# Tuning a minibinder against a tail assembly chaperone

Target, a tail assembly chaperone or one domain of it: MATTRTSKAAAQAEDAAEEAVDEVWLKLQTENHIPPIVIKAPGHDVLTLVEPTKDQIDAWRNAKDVEAGERALFGDQFDLVHEIFDNKPVHIWENFNVMYLKHMFGTTGDDDLKG

Starting binder, 94 residues: SVREKLALVRQAMNYALYVIVKYERGGPAGVSADDIQFAVDGINRLRELLREAETERVRQSVIRALELIRKYAGKFAGDPDMRRLADLAEEILN

Computed backbone of the complex, before any changes:
Amino acid sequence: MATTRTSKAAAQAEDAAEEAVDEVWLKLQTENHIPPIVIKAPGHDVLTLVEPTKDQIDAWRNAKDVEAGERALFGDQFDLVHEIFDNKPVHIWENFNVMYLKHMFGTTGDDDLKG
Amino acid sequence: SVREKLALVRQAMNYALYVIVKYERGGPAGVSADDIQFAVDGINRLRELLREAETERVRQSVIRALELIRKYAGKFAGDPDMRRLADLAEEILN
């Protein structure tokens, strides 16, 4: 008899815990969301760079070479990034790199990395 | 090759800048001790690339990267870790 009352309370606690987990997951997904970088360069498909996952960042940090790191961060957009930027003056590539880091990992706006 | 060396310079610079921009977003709580060491490792890699530079183009690329790191980290020199990054870049430049 006591176990029946305890079992009902346990079921109610489990339902509340499930609901709380769903709320926490929703908050994690939506708070401080970083929107994709979208670049429409003349003559190219639209470049869309989504926020890298933790696994992509870890792969970038531990990459064996530059290409492996860039493939980790840019994913399926890697070839398009290089198609767009490889034939441009190097300062455009540098500007893109700074913008990417600030957008994904920093703040947008007032900071002047170029001086 | 020069192109390969320039890519290595950019990679090393980005390791440090990544940590500094994380600090800008989240302050001290936004960076770990492991992050700070990762940035230090990037700056020390720039030191090695400067010592190994065989062309003026690569040498200038490293100097430019270190100047940017010093400037950006220096904006937050009130924090000991950011000051450490700026001071390390300054040490290599001088």

The site is mostly helical. The binder's first helix lies across target Trp60, Val66, Trp93, Leu101 and Phe105 and reaches the loop at Gly106 and Thr107. Its second helix faces target Arg61, and its third meets target Glu94.

All complexes here are modelled, so structures and outcomes are predictions, not measurements. Mutations are always in the binder, and each trial is compared with the parent, the best design up to that point.

## Trial 1: p.Tyr15Gln and p.Glu24Val

In the first helix, Tyr15 rests on target Trp60 and Glu24 hydrogen-bonds to target Thr107. The change seems to hurt predicted binding badly. No reliable complex emerges, and either the lost ring or the lost hydrogen bond could be responsible.

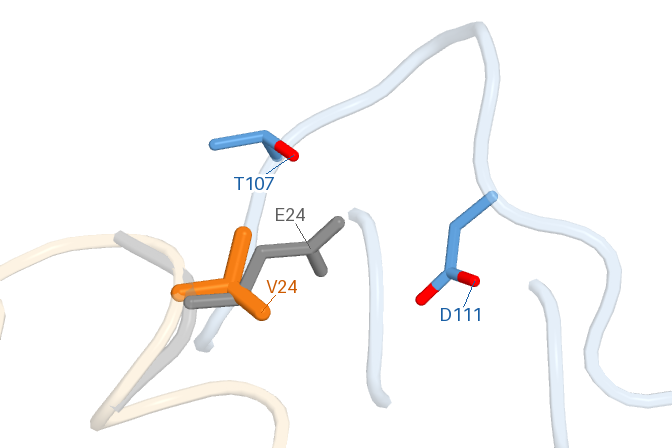
p.Glu24Val overlaid on the parent's pose near target Thr107 and Asp111, with the old side chain gray, the new one orange and target residues blue. In every panel, a dashed line is a polar contact in that particular model; the text goes by what most predictions agree on, which may be fewer bonds.

## Trial 2: p.Leu8Tyr

Leu8, in the first helix, grazes target Val66. The mutation leaves the binder neither more nor less potent in the prediction. Tyrosine sits more fully against Val66, but this peripheral contact apparently adds little.

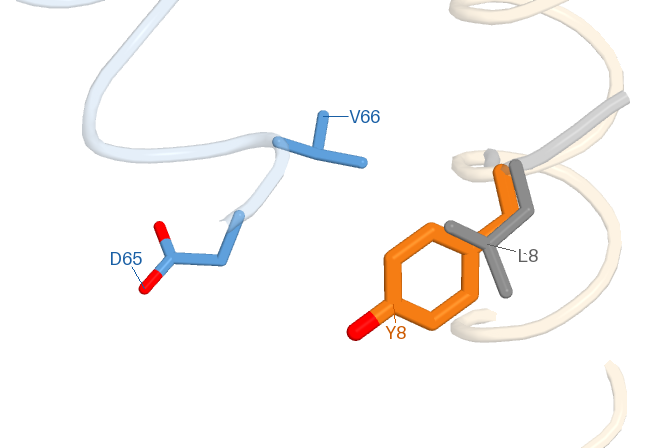
p.Leu8Tyr with target Asp65 and Val66.

## Trial 3: p.Tyr15Arg and p.Arg57Glu

Tyr15 leans on target Trp60, while binder Arg57, in the third helix, has no lasting target contact. Predicted affinity rises, and this variant becomes the parent. Arg15 finds no stable partner and Glu57 only brushes target Val90, so the contacts explain little and neither mutation can claim the gain.

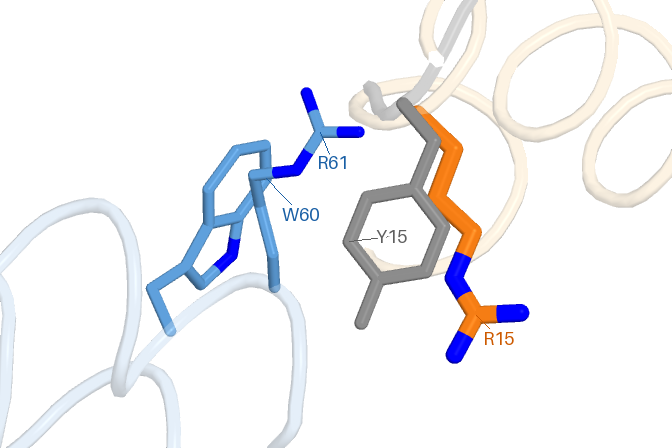
p.Tyr15Arg with target Trp60 and Arg61.

## Trial 4: p.Arg15Leu

Arg15 has no consistent hold on the target. With leucine here, the binder is expected to fall far behind the parent. The model cannot place it convincingly. A branched hydrocarbon may suit this spot near target Arg61 poorly, though no lost contact accounts for the drop.

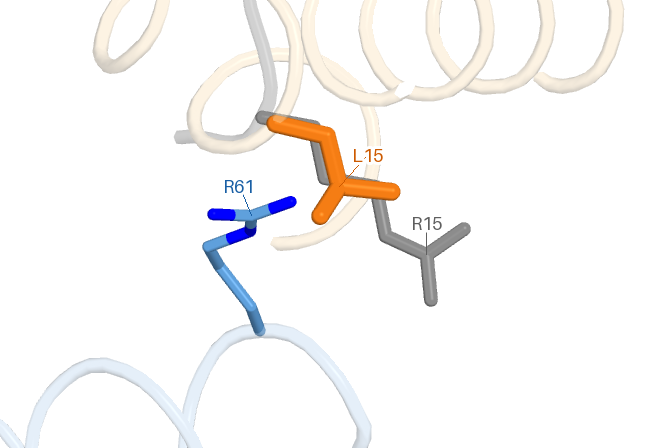
p.Arg15Leu with target Arg61.

## Trial 5: p.Asp34Phe and p.Tyr72His

Binder Asp34, in the second helix, lightly touches target Arg61; Tyr72, in the third, skims target Val98, Lys102 and Gly115. The change seems to do serious harm to predicted binding. Phe34 and His72 make only faint contacts, although binder Arg3 gains a salt bridge to target Asp86. Removing an acid beside Arg61 is a plausible cost, but it is not tested alone.

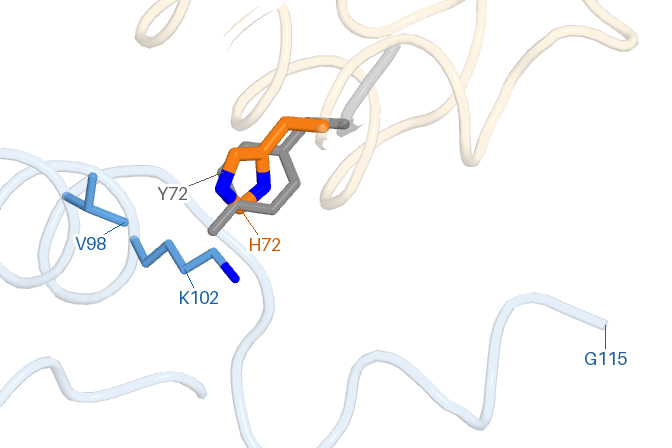
p.Tyr72His with target Val98, Lys102 and Gly115.

## Trial 6: p.Phe38His and p.Arg64Gly

Phe38, in the second helix, lies against target Trp60 and Arg61; Arg64, in the third, forms a salt bridge with target Glu94. The pair renders the binder much less potent in the prediction. His38 stays on Arg61 and hydrogen-bonds to its backbone, but leaves Trp60. Gly64 gives up the salt bridge and may also loosen its helix. Either mutation could be at fault.

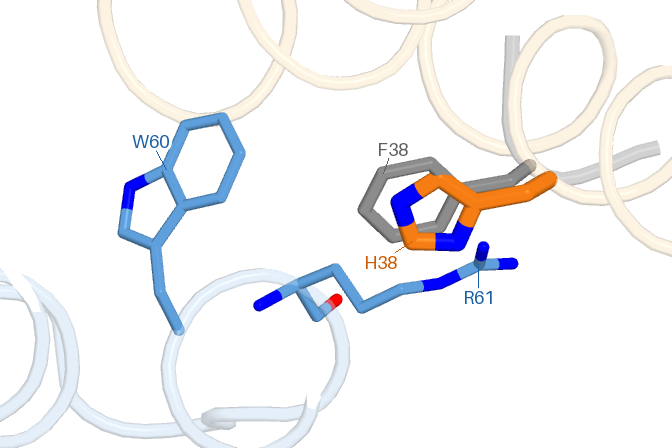
p.Phe38His with target Trp60 and Arg61.

## Trial 7: p.Met13Arg and p.Arg15Tyr

In the first helix, Met13 just reaches target Asn97 and Arg15 lacks a regular partner. Predicted affinity rises, and both mutations carry forward with Glu57. Arg13 forms a salt bridge with target Glu94, while the restored Tyr15 covers target Trp60 and hydrogen-bonds to its backbone. Either could help, apparently enough to offset losses such as binder Arg10's salt bridge to target Glu70.

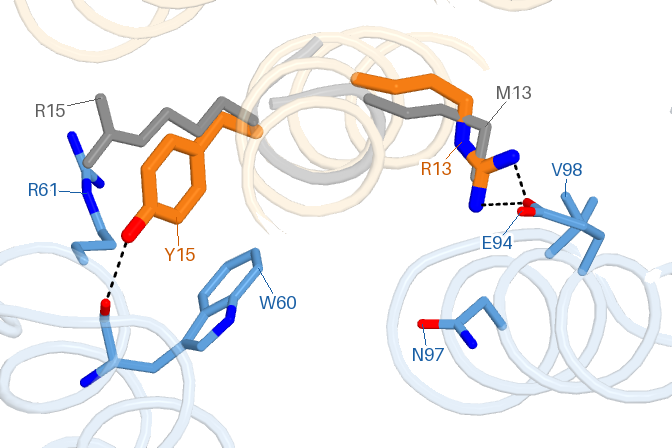
p.Arg15Tyr and p.Met13Arg with target Trp60, Arg61, Glu94, Asn97 and Val98.

## Trial 8: p.Leu8Gln and p.Tyr72Leu

Leu8 grazes target Val66. Tyr72 now lies against target Asp112 and Leu113, hydrogen-bonding to the latter's backbone. With both mutations, the binder is expected to track the parent closely. Gln8 still grazes Val66 and Leu72 keeps only a trace of contact with Asp112, suggesting that Tyr72's grip matters little.

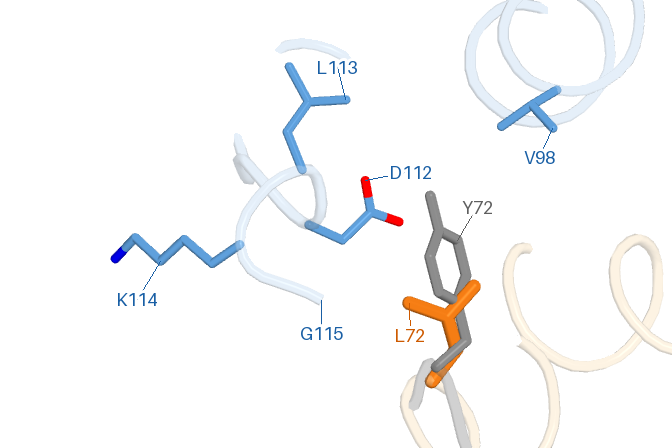
p.Tyr72Leu with target Val98 and Asp112 through Gly115.

## Trial 9: p.Tyr18Met

Tyr18, midway along the first helix, nestles among target Ile57, Trp60, Arg61 and Phe105. This change seems to hurt predicted binding severely. No dependable binding mode remains. Methionine is hydrophobic, but its thin, flexible chain probably cannot fill this pocket as a broad ring does.

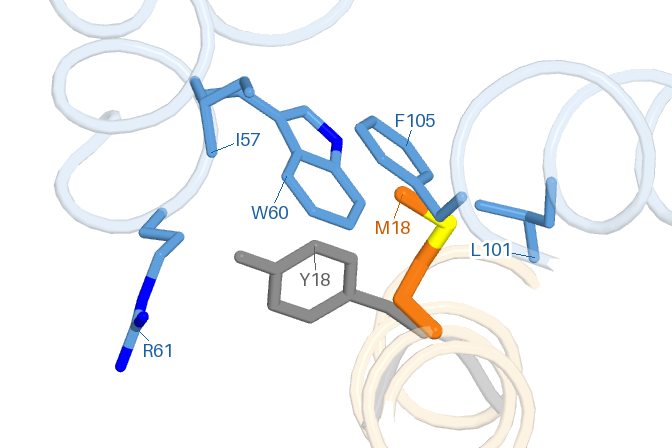
p.Tyr18Met overlaid on the parent's pose, with target Ile57, Trp60, Arg61, Leu101 and Phe105.

## Trial 10: p.Ala7Leu and p.Phe38Ile

Ala7, early in the first helix, sits against target Val66, and Phe38 against target Arg61. The pair makes the binder far less potent in the prediction, with no trustworthy complex. Leucine may crowd a tight spot, or isoleucine may poorly replace a flat ring beside arginine.

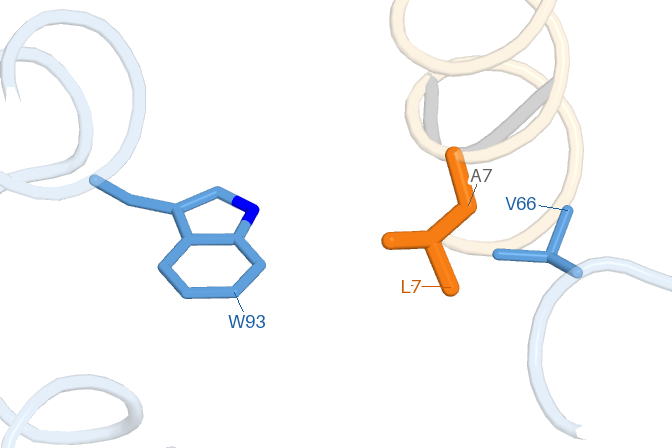
p.Ala7Leu overlaid on the parent's pose, with target Val66 and Trp93.

## Trial 11: p.Tyr72Lys

Tyr72 contacts target Asp112 and Leu113, with a hydrogen bond to the Leu113 backbone. Predicted affinity stays level. Lysine keeps both neighbours and trades the hydrogen bond for a salt bridge to target Asp110. As with leucine, this position seems tolerant.

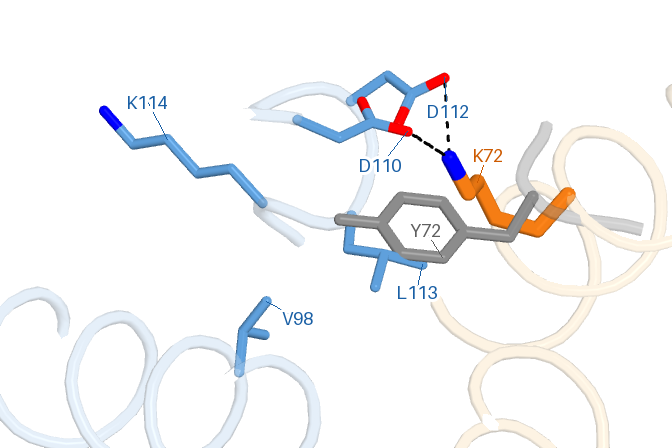
p.Tyr72Lys with target Val98, Asp110, Asp112, Leu113 and Lys114.

## Trial 12: p.Arg10Ile and p.Tyr18Asp

Arg10, in the first helix, lies along target Trp93 and pairs with target Glu94; Tyr18 fills the pocket by target Trp60 and Phe105. With these mutations, the binder is expected to underperform the parent by a wide margin. Its placement becomes uncertain. A small, charged aspartate probably suits that largely hydrophobic pocket badly, consistent with the methionine result, though losing Arg10 may contribute.

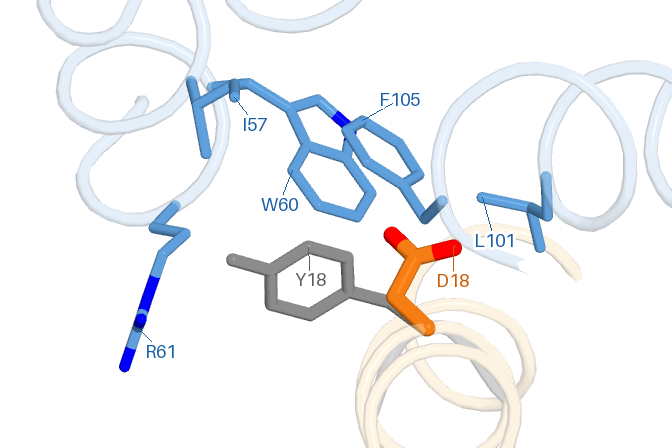
p.Tyr18Asp overlaid on the parent's pose, with target Ile57, Trp60, Arg61, Leu101 and Phe105.

## Trial 13: p.Tyr15Lys

Tyr15 covers target Trp60 and hydrogen-bonds to its backbone. The change seems to hurt predicted binding. Lysine hardly reaches Trp60, and binder Tyr18 slips off target Ile57 and Arg61. Tyr15 may help seat its neighbour in this parent, but the earlier Arg15 design shows that a ring is not always required.

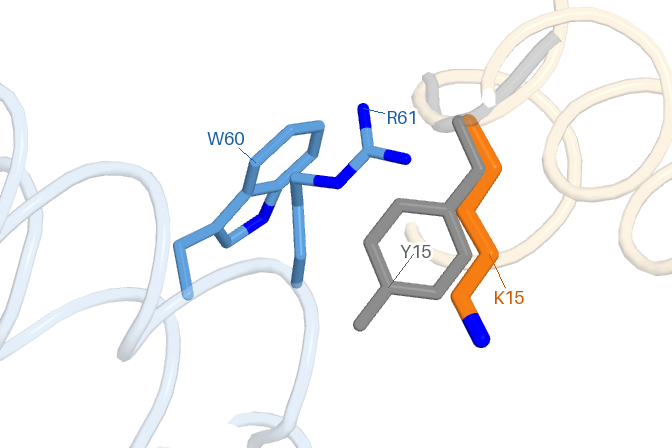
p.Tyr15Lys with target Trp60 and Arg61.

## Trial 14: p.Arg25His

Arg25, late in the first helix, hydrogen-bonds to the backbone of target Met104 and lies over Phe105 and Gly106. Histidine renders the binder less potent in the prediction. It settles on target Gly106 and Thr107, probably too short to reach the backbone carbonyl at the end of the target helix.

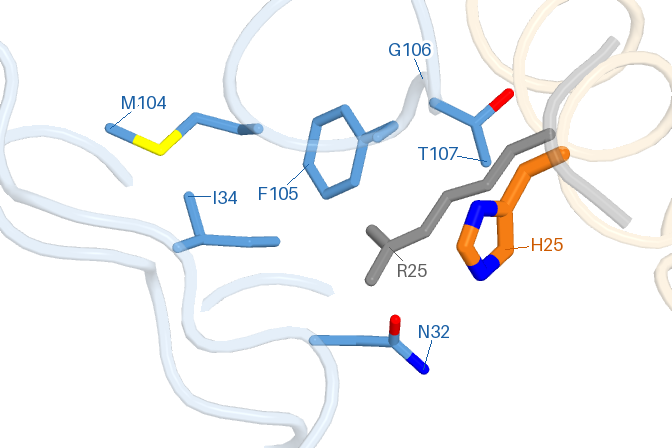
p.Arg25His with target Asn32, Ile34 and Met104 through Thr107.

## Trial 15: p.Val21Phe

Val21, in the first helix, touches target Phe105, Gly106 and Leu113. Predicted affinity rises, and this variant becomes the parent. Phe21 spreads over target Leu101, Lys102, Phe105 and Gly106, likely burying nonpolar surface that valine leaves open. Binder Glu24 also gains a salt bridge to target Lys102, and Arg10 regains its bridge to target Glu70.

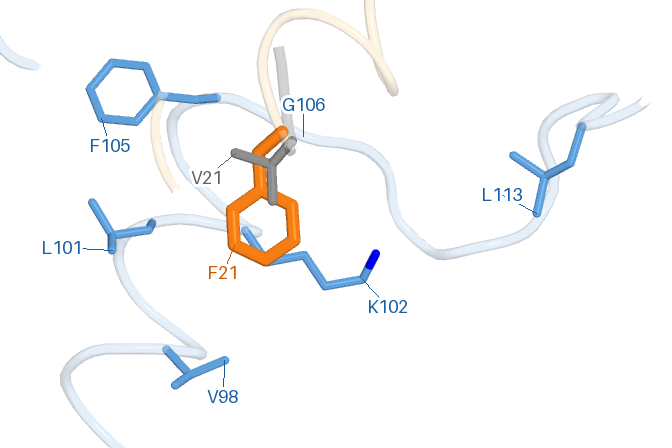
p.Val21Phe with target Val98, Leu101, Lys102, Phe105, Gly106 and Leu113.

## Trial 16: p.Lys75Arg

Lys75, in the third helix, makes no persistent target contact. With arginine here, the binder is expected to keep pace with the parent. Arg75 forms a salt bridge with target Asp112, but an exposed pair at the rim may gain little over contact with water.

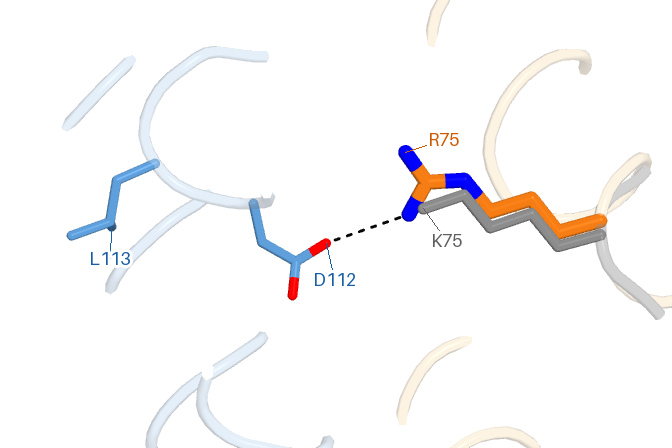
p.Lys75Arg with target Asp112 and Leu113.

## Trial 17: p.Leu6Ile and p.Leu8Glu

In the first helix, Leu6 stays clear of the target and Leu8 grazes target Val66. The change seems to do nothing to predicted binding. The replacements behave much like the originals. Binder Arg10 and Arg13 pair with target Glu94 while the Arg10–Glu70 and Arg64–Glu94 bridges lapse, suggesting that these pairings are interchangeable.

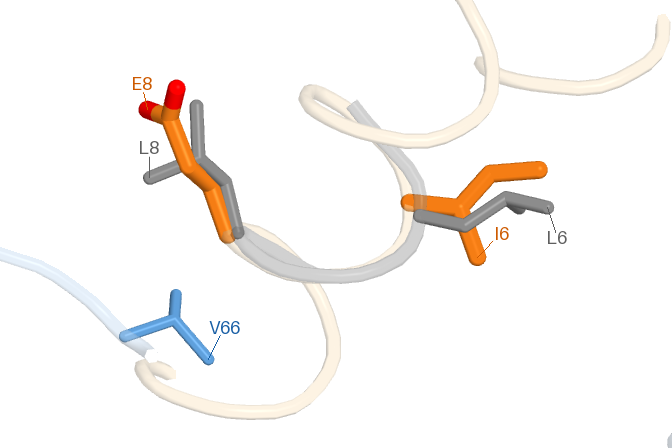
p.Leu8Glu and p.Leu6Ile with target Val66.

## What the predictions favor

The best design comes from trial 15 and differs from the start by p.Met13Arg, p.Val21Phe and p.Arg57Glu. Its modelled interface is confident, and its predicted binding is far better than the starting binder's.

Final binder: SVREKLALVRQARNYALYVIFKYERGGPAGVSADDIQFAVDGINRLRELLREAETEEVRQSVIRALELIRKYAGKFAGDPDMRRLADLAEEILN

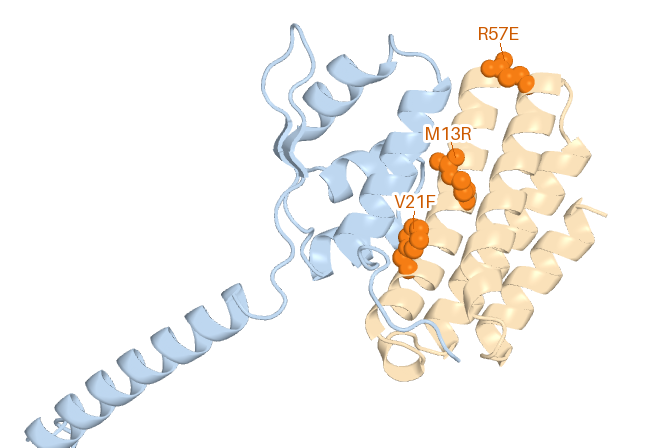
The final complex, with the target pale blue, the binder pale orange and side chains that differ from the start as orange spheres.

The predictions favor a first helix with aromatic side chains at its centre: Tyr18 in the pocket of target Ile57, Trp60, Arg61 and Phe105, Phe21 over target Leu101 to Gly106, and Tyr15 on target Trp60. Beyond them, a long hydrogen-bond donor, Arg25, reaches the target backbone around Met104.

Complementary charges surround this core, with binder arginines near target Glu70 and Glu94, Asp34 and Asp35 by target Arg61, and Glu24 by target Lys102. Their individual value is less certain, as is that of Ala7 and Phe38, because none is mutated alone.

The models argue against a non-aromatic side chain at binder position 18, leucine or lysine at 15, and histidine at 25. Extra rim contacts from positions 8, 72 and 75 bring no predicted gain.